The target, a cytidylate kinase-like family protein from Chloroflexota: MSAVTVSRQVSSHGDELAALVAQRLGWRLVSRELINQAAREAGVPEVALAEMDELGLLNIRPSARGWRAYRMQVERILHNLADEGNVVIVGRGGQVVLRTRPDVLHVRVVAPLEMRLSWLQQERGLSREAAVAHLEASCRTRARYIRRSYHVDVNDPALYHLVINTGLLSFEQAANLIIQALREIGGL

The starting antibody Fv: VH: EVQLVESGGGLVQPGGSLRLSCAASGFTLKYKLMHWVRQAPGKGLEWVASILGIVNVTYYADSVKGRFTISADTSKNTAYLQMNSLRAEDTAVYYCARSNGDLFFTSQAFAYWGQGTLVTVSS VL: DIQMTQSPSSLSASVGDRVTITCRASQSGIISVAWYQQKPGKAPKLLIYSTSSLQSGVPSRFSGSRSGTDFTLTISSLQPEDFATYYCQQENSRSPTFGQGTKVEIK

A model of the two together, with the target as the first chain:
């Protein structure tokens, strides 16, 4: 029974790579629906809105109690998914919460800044200036979540078994490496 | 403006084959999760297949696995549904649809739909 | 697959009435639901996504909610243009499934 956690830079195509890995393994893929479930189970739907507002446009500020309730449910759900196994989990601090589980592989996906900007422009129809602003705001929000929740730097390579650069590897090459790393830790 | 235009529907005998096309405009198809959804006459909606073109990840309803193949041609900004071993119960209007928002991690709802193309499987 | 059982199969209501349609999922867990409106001869139109989020351009009289495995579409004050069939859909990207539909007739 095993799992893979995927953390990723904004616009690195880490979500797409996670989908490919899940398909090749025949595994479940879990991502943002975790946010909505955790918020509902904690009785703090405003936290889900705050987490989905990566650009910070809504200025939503849940209480400290609300954040703790949400985090407890996220952690419970993450442990339940790892117990069920055969799951690829995207985001939400899985690399920290599940760190003590020896058959869970922790992956971070990165790509060169100029490639990430170019992809974001194509995907969202943005000018370069707007793409830079979008990327900066989203990066701050994601880094803030991990730092606030777990007091770590999401960019710390020590959190991961593997750091994959999708600007230098094809999706097929990247998926092959992730699956092989999973075999090496005894997860297959 | 986002537009989806289906084509390729028609009358076909049981056991036959047909290929549907969904020409997309107003967005780059490979970055979006694309779907086929069908509706038999007088019946409800049934999801058929999905594709994420940038990584060629596909999903199929159990009712069509092994018989239908979804694909995408990124150079033509077009998705396809190859339907083989057709049965009478495959008779339906086939809709092409696109997910809402960012891929399958933001919303998996079908925000954009074509007008549909009718497939009739009858001897 | 997660089955969605929708109720009622049809209903009649007057303009201004509050209308509630329910969709029950066959499993608990990580589930999100979308709601669609479909008029005869037309493609479906997305109303609600992610259980409670209103799609752009949809009137605010439409809302969605969840209690356990029960998902609800509410029309707070029915309008003449709301005559249609409504479908729920669980949003699992691997195997989304639809409810059977609810026909809303306006008296």
């Amino acid at each position: 029974m095993s799992a893979v956690t995927v953390s990723r830079q904004v616009s690195s195509h880490g979500d797409e790579l996670a989908a490919l890995v899940a398909q090749r393994l025949g595994w479940r893929l879990v991502s943002r629906e975790l946010i909505n479930q955790a918020a509902r189970e904690a009785g703090v739907p405003e936290v889900a809105l705050a987490e989905m507002d990566e650009l910070g446009l809504l200025n939503i500020r849940p209480s400290a109690r609300g954040w703790r309730a949400y985090r407890m449910q996220v952690e419970r759900i993450l442990h339940n998914l790892a117990d069920e196994g055969n799951v690829v989990i995207v985001g939400r601090g899985g690399q920290v919460v599940l760190r003590t589980r020896p058959d869970v592989l922790h992956v971070r996906v990165v790509a060169p800044l100029e490639m990430r900007l170019s992809w974001l422009q194509q995907e969202r129809g943005l000018s370069r200036e707007a793409a830079v602003a979008h990327l900066e705001a989203s990066c701050r929000t994601r880094a803030r979540y991990i730092r606030r929740s777990y007091h770590v730097d999401v960019n710390d390579p020590a959190l991961y078994h593997l750091v994959i650069n999708t600007g230098l590897l094809s999706f097929e090459q990247a998926a092959n490496l992730i699956i092989q790393a999973l075999r090496e830790i005894g997860g297959l | 403006e986002v537009q989806l235009v289906e084509s390729g529907g028609g009358l076909v005998q049981p056991g036959g084959s047909l290929r549907l096309s969904c020409a997309a405009s107003g967005f780059t198809l490979k970055y979006k999760l694309m779907h086929w959804v069908r509706q038999a006459p007088g019946k409800g909606l049934e999801w058929v297949a999905s594709i994420l073109g940038i990584v060629n990840v596909t999903y199929y309803a159990d009712s069509v696995k092994g018989r239908f193949t979804i694909s995408a041609d990124t150079s033509k900004n077009t998705a396809y549904l190859q339907m083989n071993s057709l049965r009478a119960e495959d008779t339906a209007v086939y809709y092409c649809a696109r997910s809402n928002g960012d891929l399958f991690f933001t919303s998996q709802a079908f925000a954009y739909w074509g007008q549909g193309t009718l497939v009739t499987v009858s001897s | 697959d997660i089955q969605m059982t929708q109720s009622p199969s049809s209903l009649s209501a007057s303009v201004g009435d509050r209308v509630t349609i329910t969709c029950r999922a066959s499993q608990s867990g990580i589930i999100s639901v979308a709601w669609y409106q479909q008029k005869p001869g037309k493609a479906p139109k997305l109303l609600i996504y992610s259980t409670s989020s209103l799609q752009s351009g949809v009137p605010s009289r439409f809302s969605g909610s969840r209690s356990g495995t029960d998902f609800t579409l509410t029309i707070s004050s029915l309008q003449p243009e709301d005559f249609a069939t409504y479908y729920c859909q669980q949003e699992n990207s691997r195997s989304p499934t639809f409810g059977q539909g609810t026909k809303v007739e306006i008296k």

H: and L: mark the binder's heavy and light chains, numbered sequentially rather than by an antibody scheme; target residues have no prefix. All structures and outcomes here were computed, and none was measured.

The site spanned several helices and a strand. CDR-H2 lay along the helix bearing E16, L20 and Q23, CDR-H1 met Q122 and E123, and CDR-H3 reached D15, R124 and the strand residue L29. The light chain touched E33, Q37, R40 and L81. Each design was compared with the baseline, the best design up to that point.

The thing to know about the first swap, H:I54K in CDR-H2, is that it was predicted to weaken binding. The isoleucine had packed against H13, E16 and F171. Lysine formed salt bridges with E16 and E123 but left H13 and F171, and the pose shifted, drawing H:L52 off E16. Exposed charge pairs probably could not repay the lost packing.

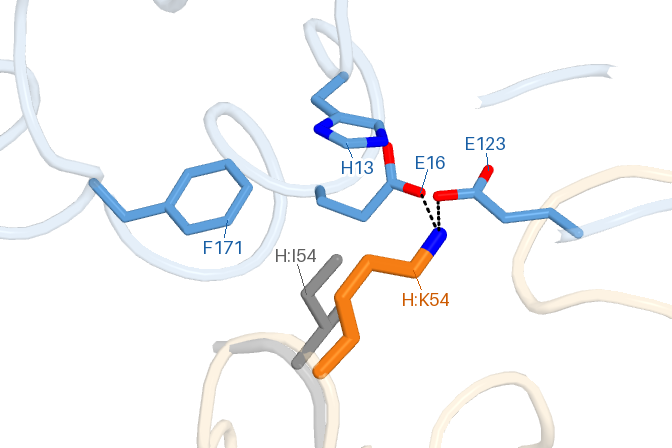
H:I54K near H13, E16, E123 and F171, with the old side chain gray, the new one orange and target residues blue. The close-ups each come from a single predicted structure, whose polar contacts are dashed; the text goes by what most predictions agree on, which may be fewer bonds.

The H:T106Y/L:I30N variant was assessed next, and its predicted binding was far weaker than the baseline's. In CDR-H3, threonine had only grazed R32, whereas tyrosine rested on L29. In CDR-L1, isoleucine had covered E33, Q37 and L81, and asparagine kept only Q37. Losing the hydrophobic L81 contact may have hurt, though neither swap was tested alone.

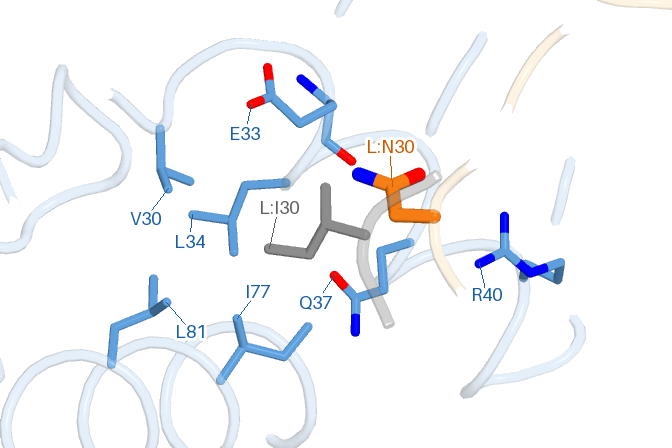
L:I30N with V30, E33, L34, Q37, R40, I77 and L81.

The short version for H:F105L/H:T106D: likely better binding. Leucine lay against D15 and L29 just as phenylalanine had, and aspartate, like threonine, only brushed R32. An acid near that arginine could be favorable, but the contacts did not explain the gain. This pair became the baseline.

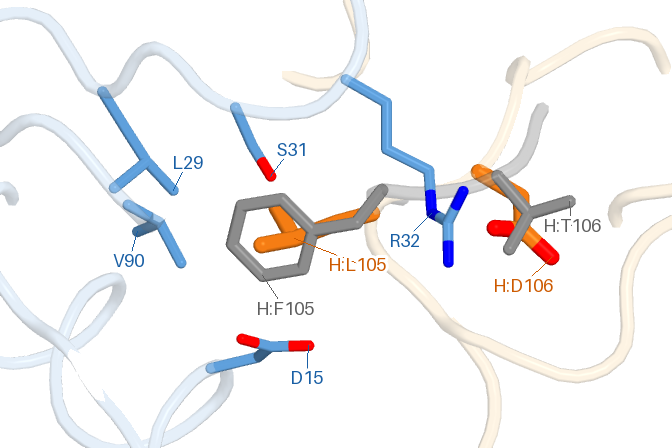
H:F105L/H:T106D with D15, L29, S31, R32 and V90.

With H:L52T/H:L103I applied, the hold on the target was expected to weaken sharply. The shorter threonine in CDR-H2 lost leucine's contact with E16, while H:103 in CDR-H3, previously without a stable partner, picked E16 up. The pose moved, separating H:L105 from L29 and L:I30 from E33 and Q37, so the cost may have been spread across the interface.

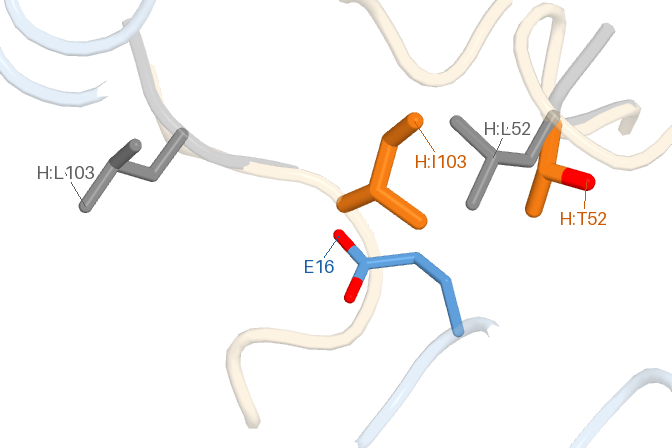
H:L52T/H:L103I near E16, with the old binder laid onto the new pose.

For H:I54S/L:I30Y, predicted affinity fell below the baseline's. Serine left H13 and scarcely reached E16 and F171. Tyrosine kept Q37, gave up E33 and added I77 and L81. As with lysine, removing isoleucine from H:54 thinned a well-packed spot, a plausible cause, although the tyrosine's share was unknown.

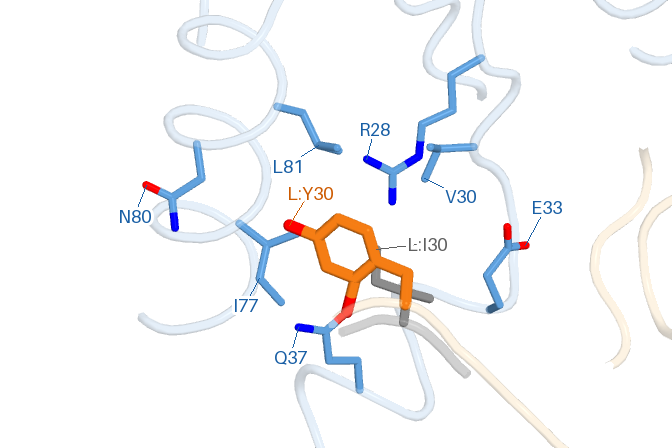
L:I30Y with R28, V30, E33, Q37, I77, N80 and L81.

As a result of H:L103N/H:D106N, modelled affinity was neither gained nor lost. The asparagine at H:103 hydrogen-bonded to D15, and the one at H:106 to R32, where the old residues had made little contact. Such bonds may only replace those already made to water. The baseline stayed.

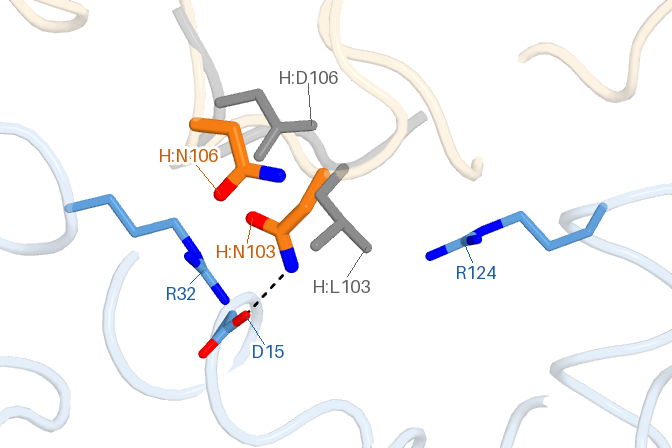
H:L103N/H:D106N with D15, R32 and R124.

What mattered about H:Y31S/H:L52Y was a large predicted loss of binding. H:Y31 in CDR-H1 had hydrogen-bonded to Q122 and leaned on Q122 and E123, while H:L52 had met E16. The variant could not be placed on the target with confidence, so its contacts could not be read. Crowding by the new tyrosine was one possibility.

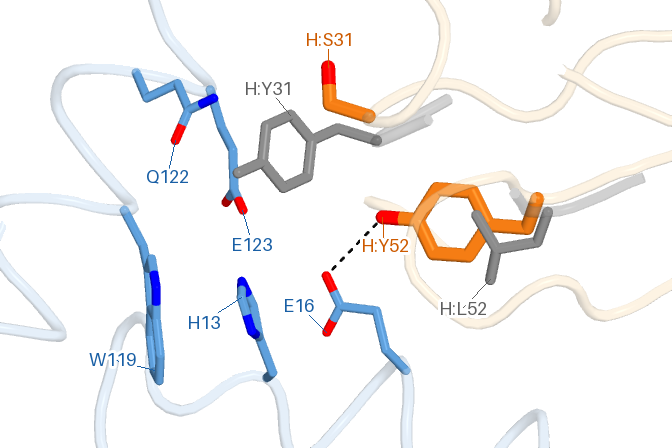
H:Y31S/H:L52Y with H13, E16, W119, Q122 and E123.

H:I54K was then assessed on the baseline carrying H:F105L/H:T106D, and its computed binding was again weaker. Lysine paired with E16 and E123 and this time retained F171, yet H13 was lost, the pose shifted and H:L52 again left E16. Isoleucine's branched, nonpolar shape seemed to seat this loop better than a flexible charge did.

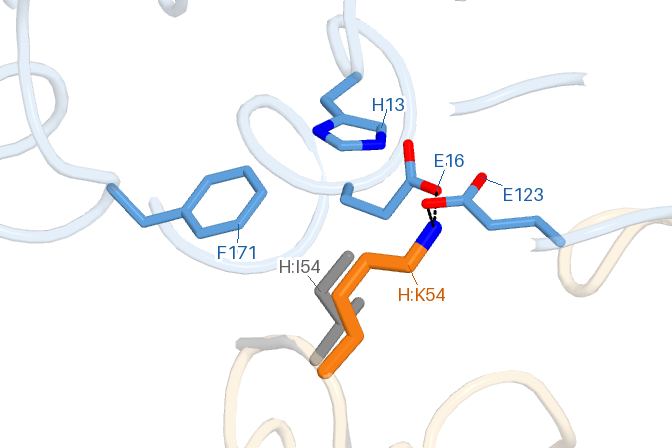
H:I54K with H13, E16, E123 and F171.

In brief, H:V57T/H:T58E likely bound much worse. In CDR-H2, valine had touched L20 and Q23; threonine, similar in shape but polar, kept only Q23, though H:V55 now reached L20. The H:58 backbone still hydrogen-bonded to Q23. A hydroxyl may suit the greasy L20 surface poorly, but the added acid could also have contributed.

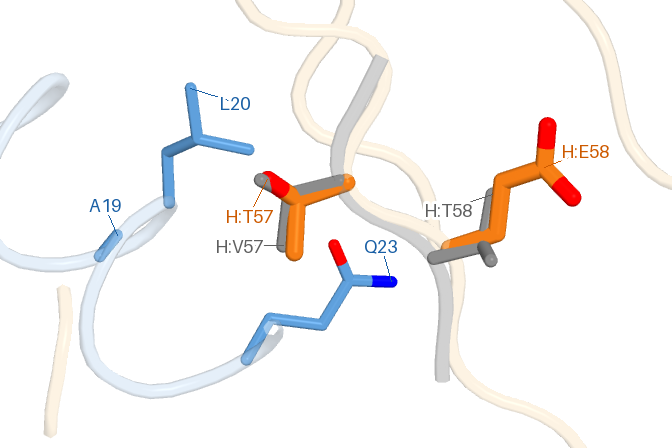
H:V57T/H:T58E with A19, L20 and Q23.

When H:Y31H/H:T58W was applied, the interaction was predicted to weaken. Histidine stayed against E123 and hydrogen-bonded to it, but abandoned Q122. Tryptophan preserved the backbone bond to Q23 and added packing there, while the framework residue L:R66 left R40. These changes did not single out a cause.

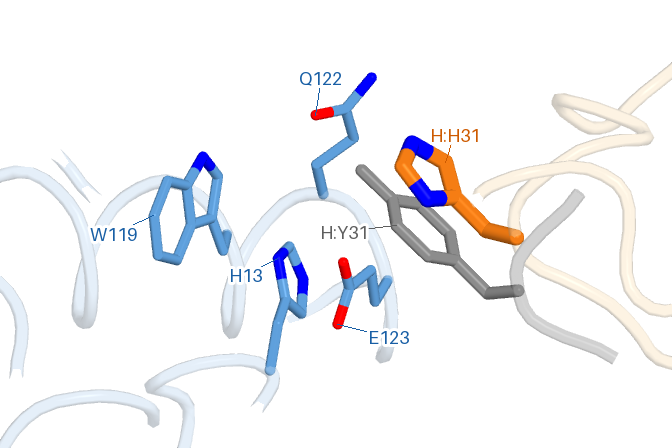
H:Y31H with H13, W119, Q122 and E123.

The status of H:F104L was that predicted affinity held steady. In this baseline the CDR-H3 phenylalanine had no lasting contact, and leucine settled against E16. A modest nonpolar touch on an acidic residue apparently added little, and the swap was not kept.

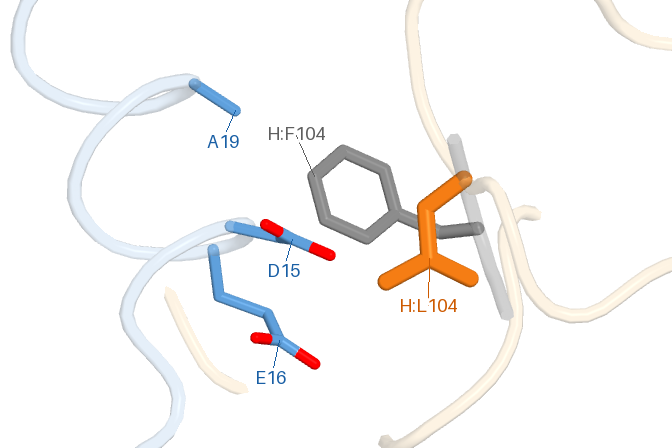
H:F104L with D15, E16 and A19.

Through H:L103E, the design gained computed affinity. Where leucine had lacked a stable partner, glutamate formed a salt bridge with R124, despite also lying near the like-charged D15. Neither isoleucine nor asparagine could have offered that charge pairing, which probably accounted for the gain. This swap joined the baseline.

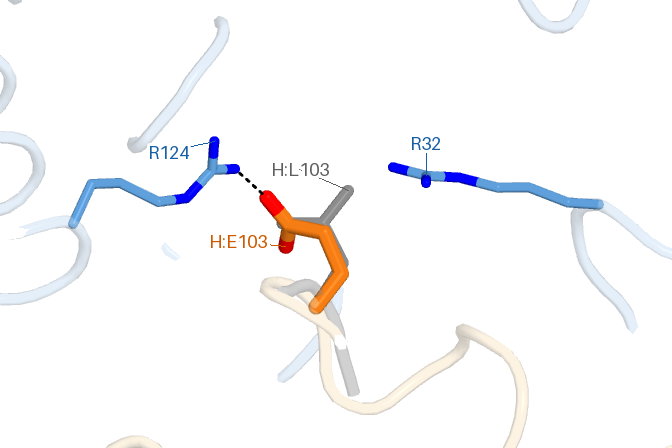
H:L103E with R32 and R124.

The point about H:V57I/H:L105T is that it lowered predicted binding. Isoleucine touched A19, L20 and Q23, as valine did in this baseline, while threonine traded leucine's D15 contact for R32. Elsewhere, H:L52 left E16, H:F104 left D15, and L:R94 lost a salt bridge with E33. These scattered losses may have mattered more than either local change.

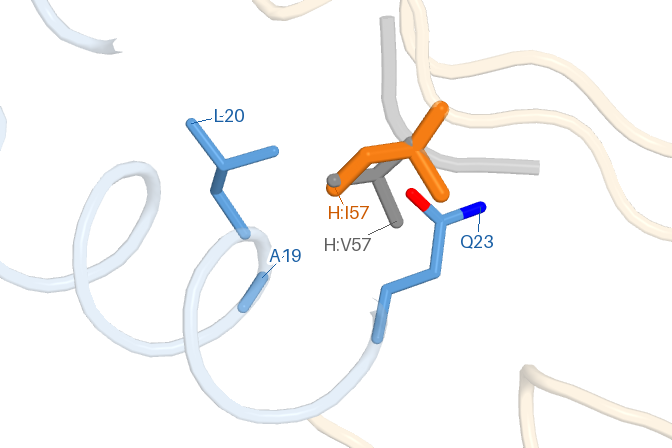
H:V57I with A19, L20 and Q23.

For the H:L105K/L:R94Q variant, modelled binding was stronger than the baseline's. H:105 moved from D15 to pack against E33. In CDR-L3, arginine had bonded to the L29 backbone and paired with E33; glutamine gave up that salt bridge but hydrogen-bonded to the backbones of W27 and L29 and lay against R28.

The pose shifted, bringing H:F104 and H:D106 onto L29, although H:D106 lost a salt bridge it had acquired with R32. A neutral amide plausibly suited the strand's backbone and the neighboring R28 better than arginine did, but the credit belonged to the pair, which was carried forward.

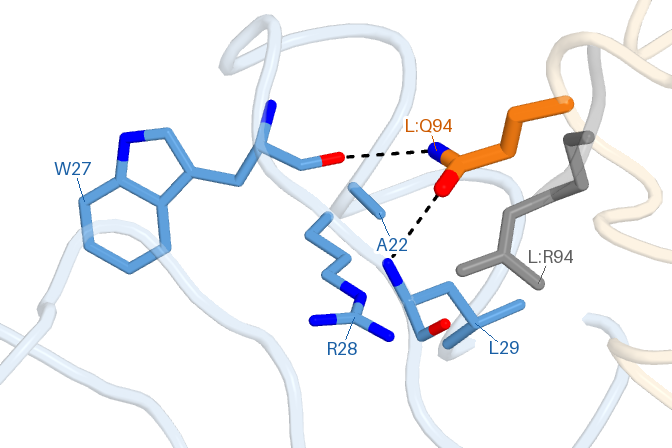
L:R94Q with A22, W27, R28 and L29, the old binder laid onto the new pose.

The short account of H:Y31T: likely no change. Threonine stayed against E123 but lost all contact with Q122, and L:S52 lost a hydrogen bond to R40. Q122 therefore seemed dispensable in this pose, which cautioned against blaming the earlier paired losses on H:31 alone. Tyrosine remained in the baseline.

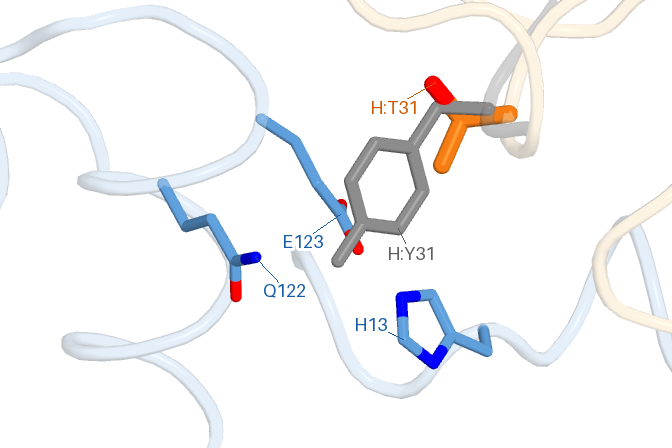
H:Y31T with H13, Q122 and E123.

With H:D106K applied, binding was expected to persist about unchanged. Aspartate had nestled against L29, V30, S31 and L34, hydrogen-bonding to the backbone and side chain of S31, whereas lysine only skimmed E33. H:E103 also moved away from the like-charged E33, perhaps compensating, but the contacts did not really explain the tolerance. Aspartate was retained.

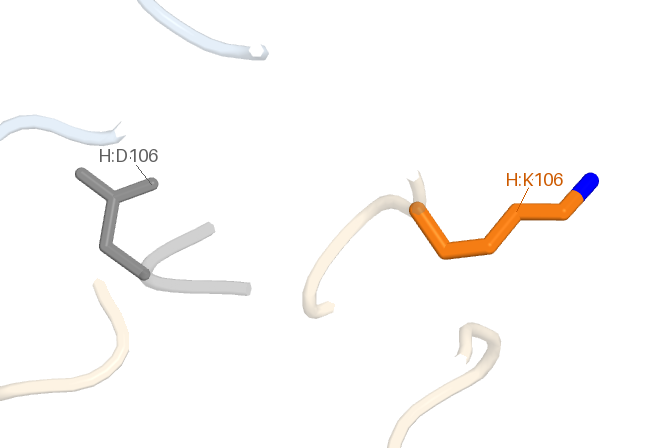
H:D106K with the old binder laid onto the new pose and no target residue close enough to be drawn.

The best design overall carried H:L103E/H:F105K/H:T106D/L:R94Q. It was predicted to bind far better than the start, with a confidently modelled interface.

Its sequence: VH: EVQLVESGGGLVQPGGSLRLSCAASGFTLKYKLMHWVRQAPGKGLEWVASILGIVNVTYYADSVKGRFTISADTSKNTAYLQMNSLRAEDTAVYYCARSNGDEFKDSQAFAYWGQGTLVTVSS VL: DIQMTQSPSSLSASVGDRVTITCRASQSGIISVAWYQQKPGKAPKLLIYSTSSLQSGVPSRFSGSRSGTDFTLTISSLQPEDFATYYCQQENSQSPTFGQGTKVEIK

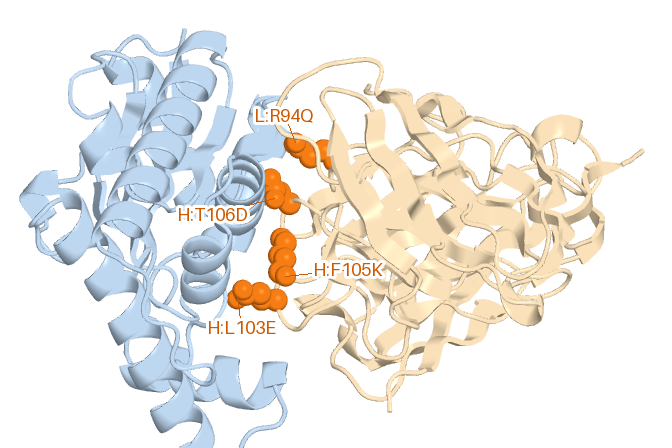
The whole final complex, with the target pale blue, the binder pale orange and side chains that differ from the start as orange spheres.

Against this target, the predictions favored a nonpolar CDR-H2 surface: H:L52 on E16, H:I54 and H:V55 against E16 and F171, and H:V57 on L20 and Q23, with the H:58 backbone bonding to Q23. The evidence was firmest for isoleucine at H:54. In CDR-H3 they favored an acid at H:103 facing R124, the only gain traced to a single swap. Lysine at H:105 beside E33 and glutamine at L:94 along the W27 to L29 backbone were favored as a pair.

The light chain also contributed L:I30 against L34, A38 and L81, with CDR-L2 and L:R66 making polar contacts across Q37, R40 and E41, though none of these was tested alone. There was some latitude at H:31, H:104 and H:106, where threonine, leucine and lysine, respectively, left predicted binding about the same.

The predictions argued against lysine at H:54, even with acids within reach. More tentatively, since the swaps came in pairs, they disfavored replacing H:L52 or making H:54, H:57 or L:30 small and polar. Added hydrogen bonds or salt bridges were not enough in themselves, especially when they cost existing packing.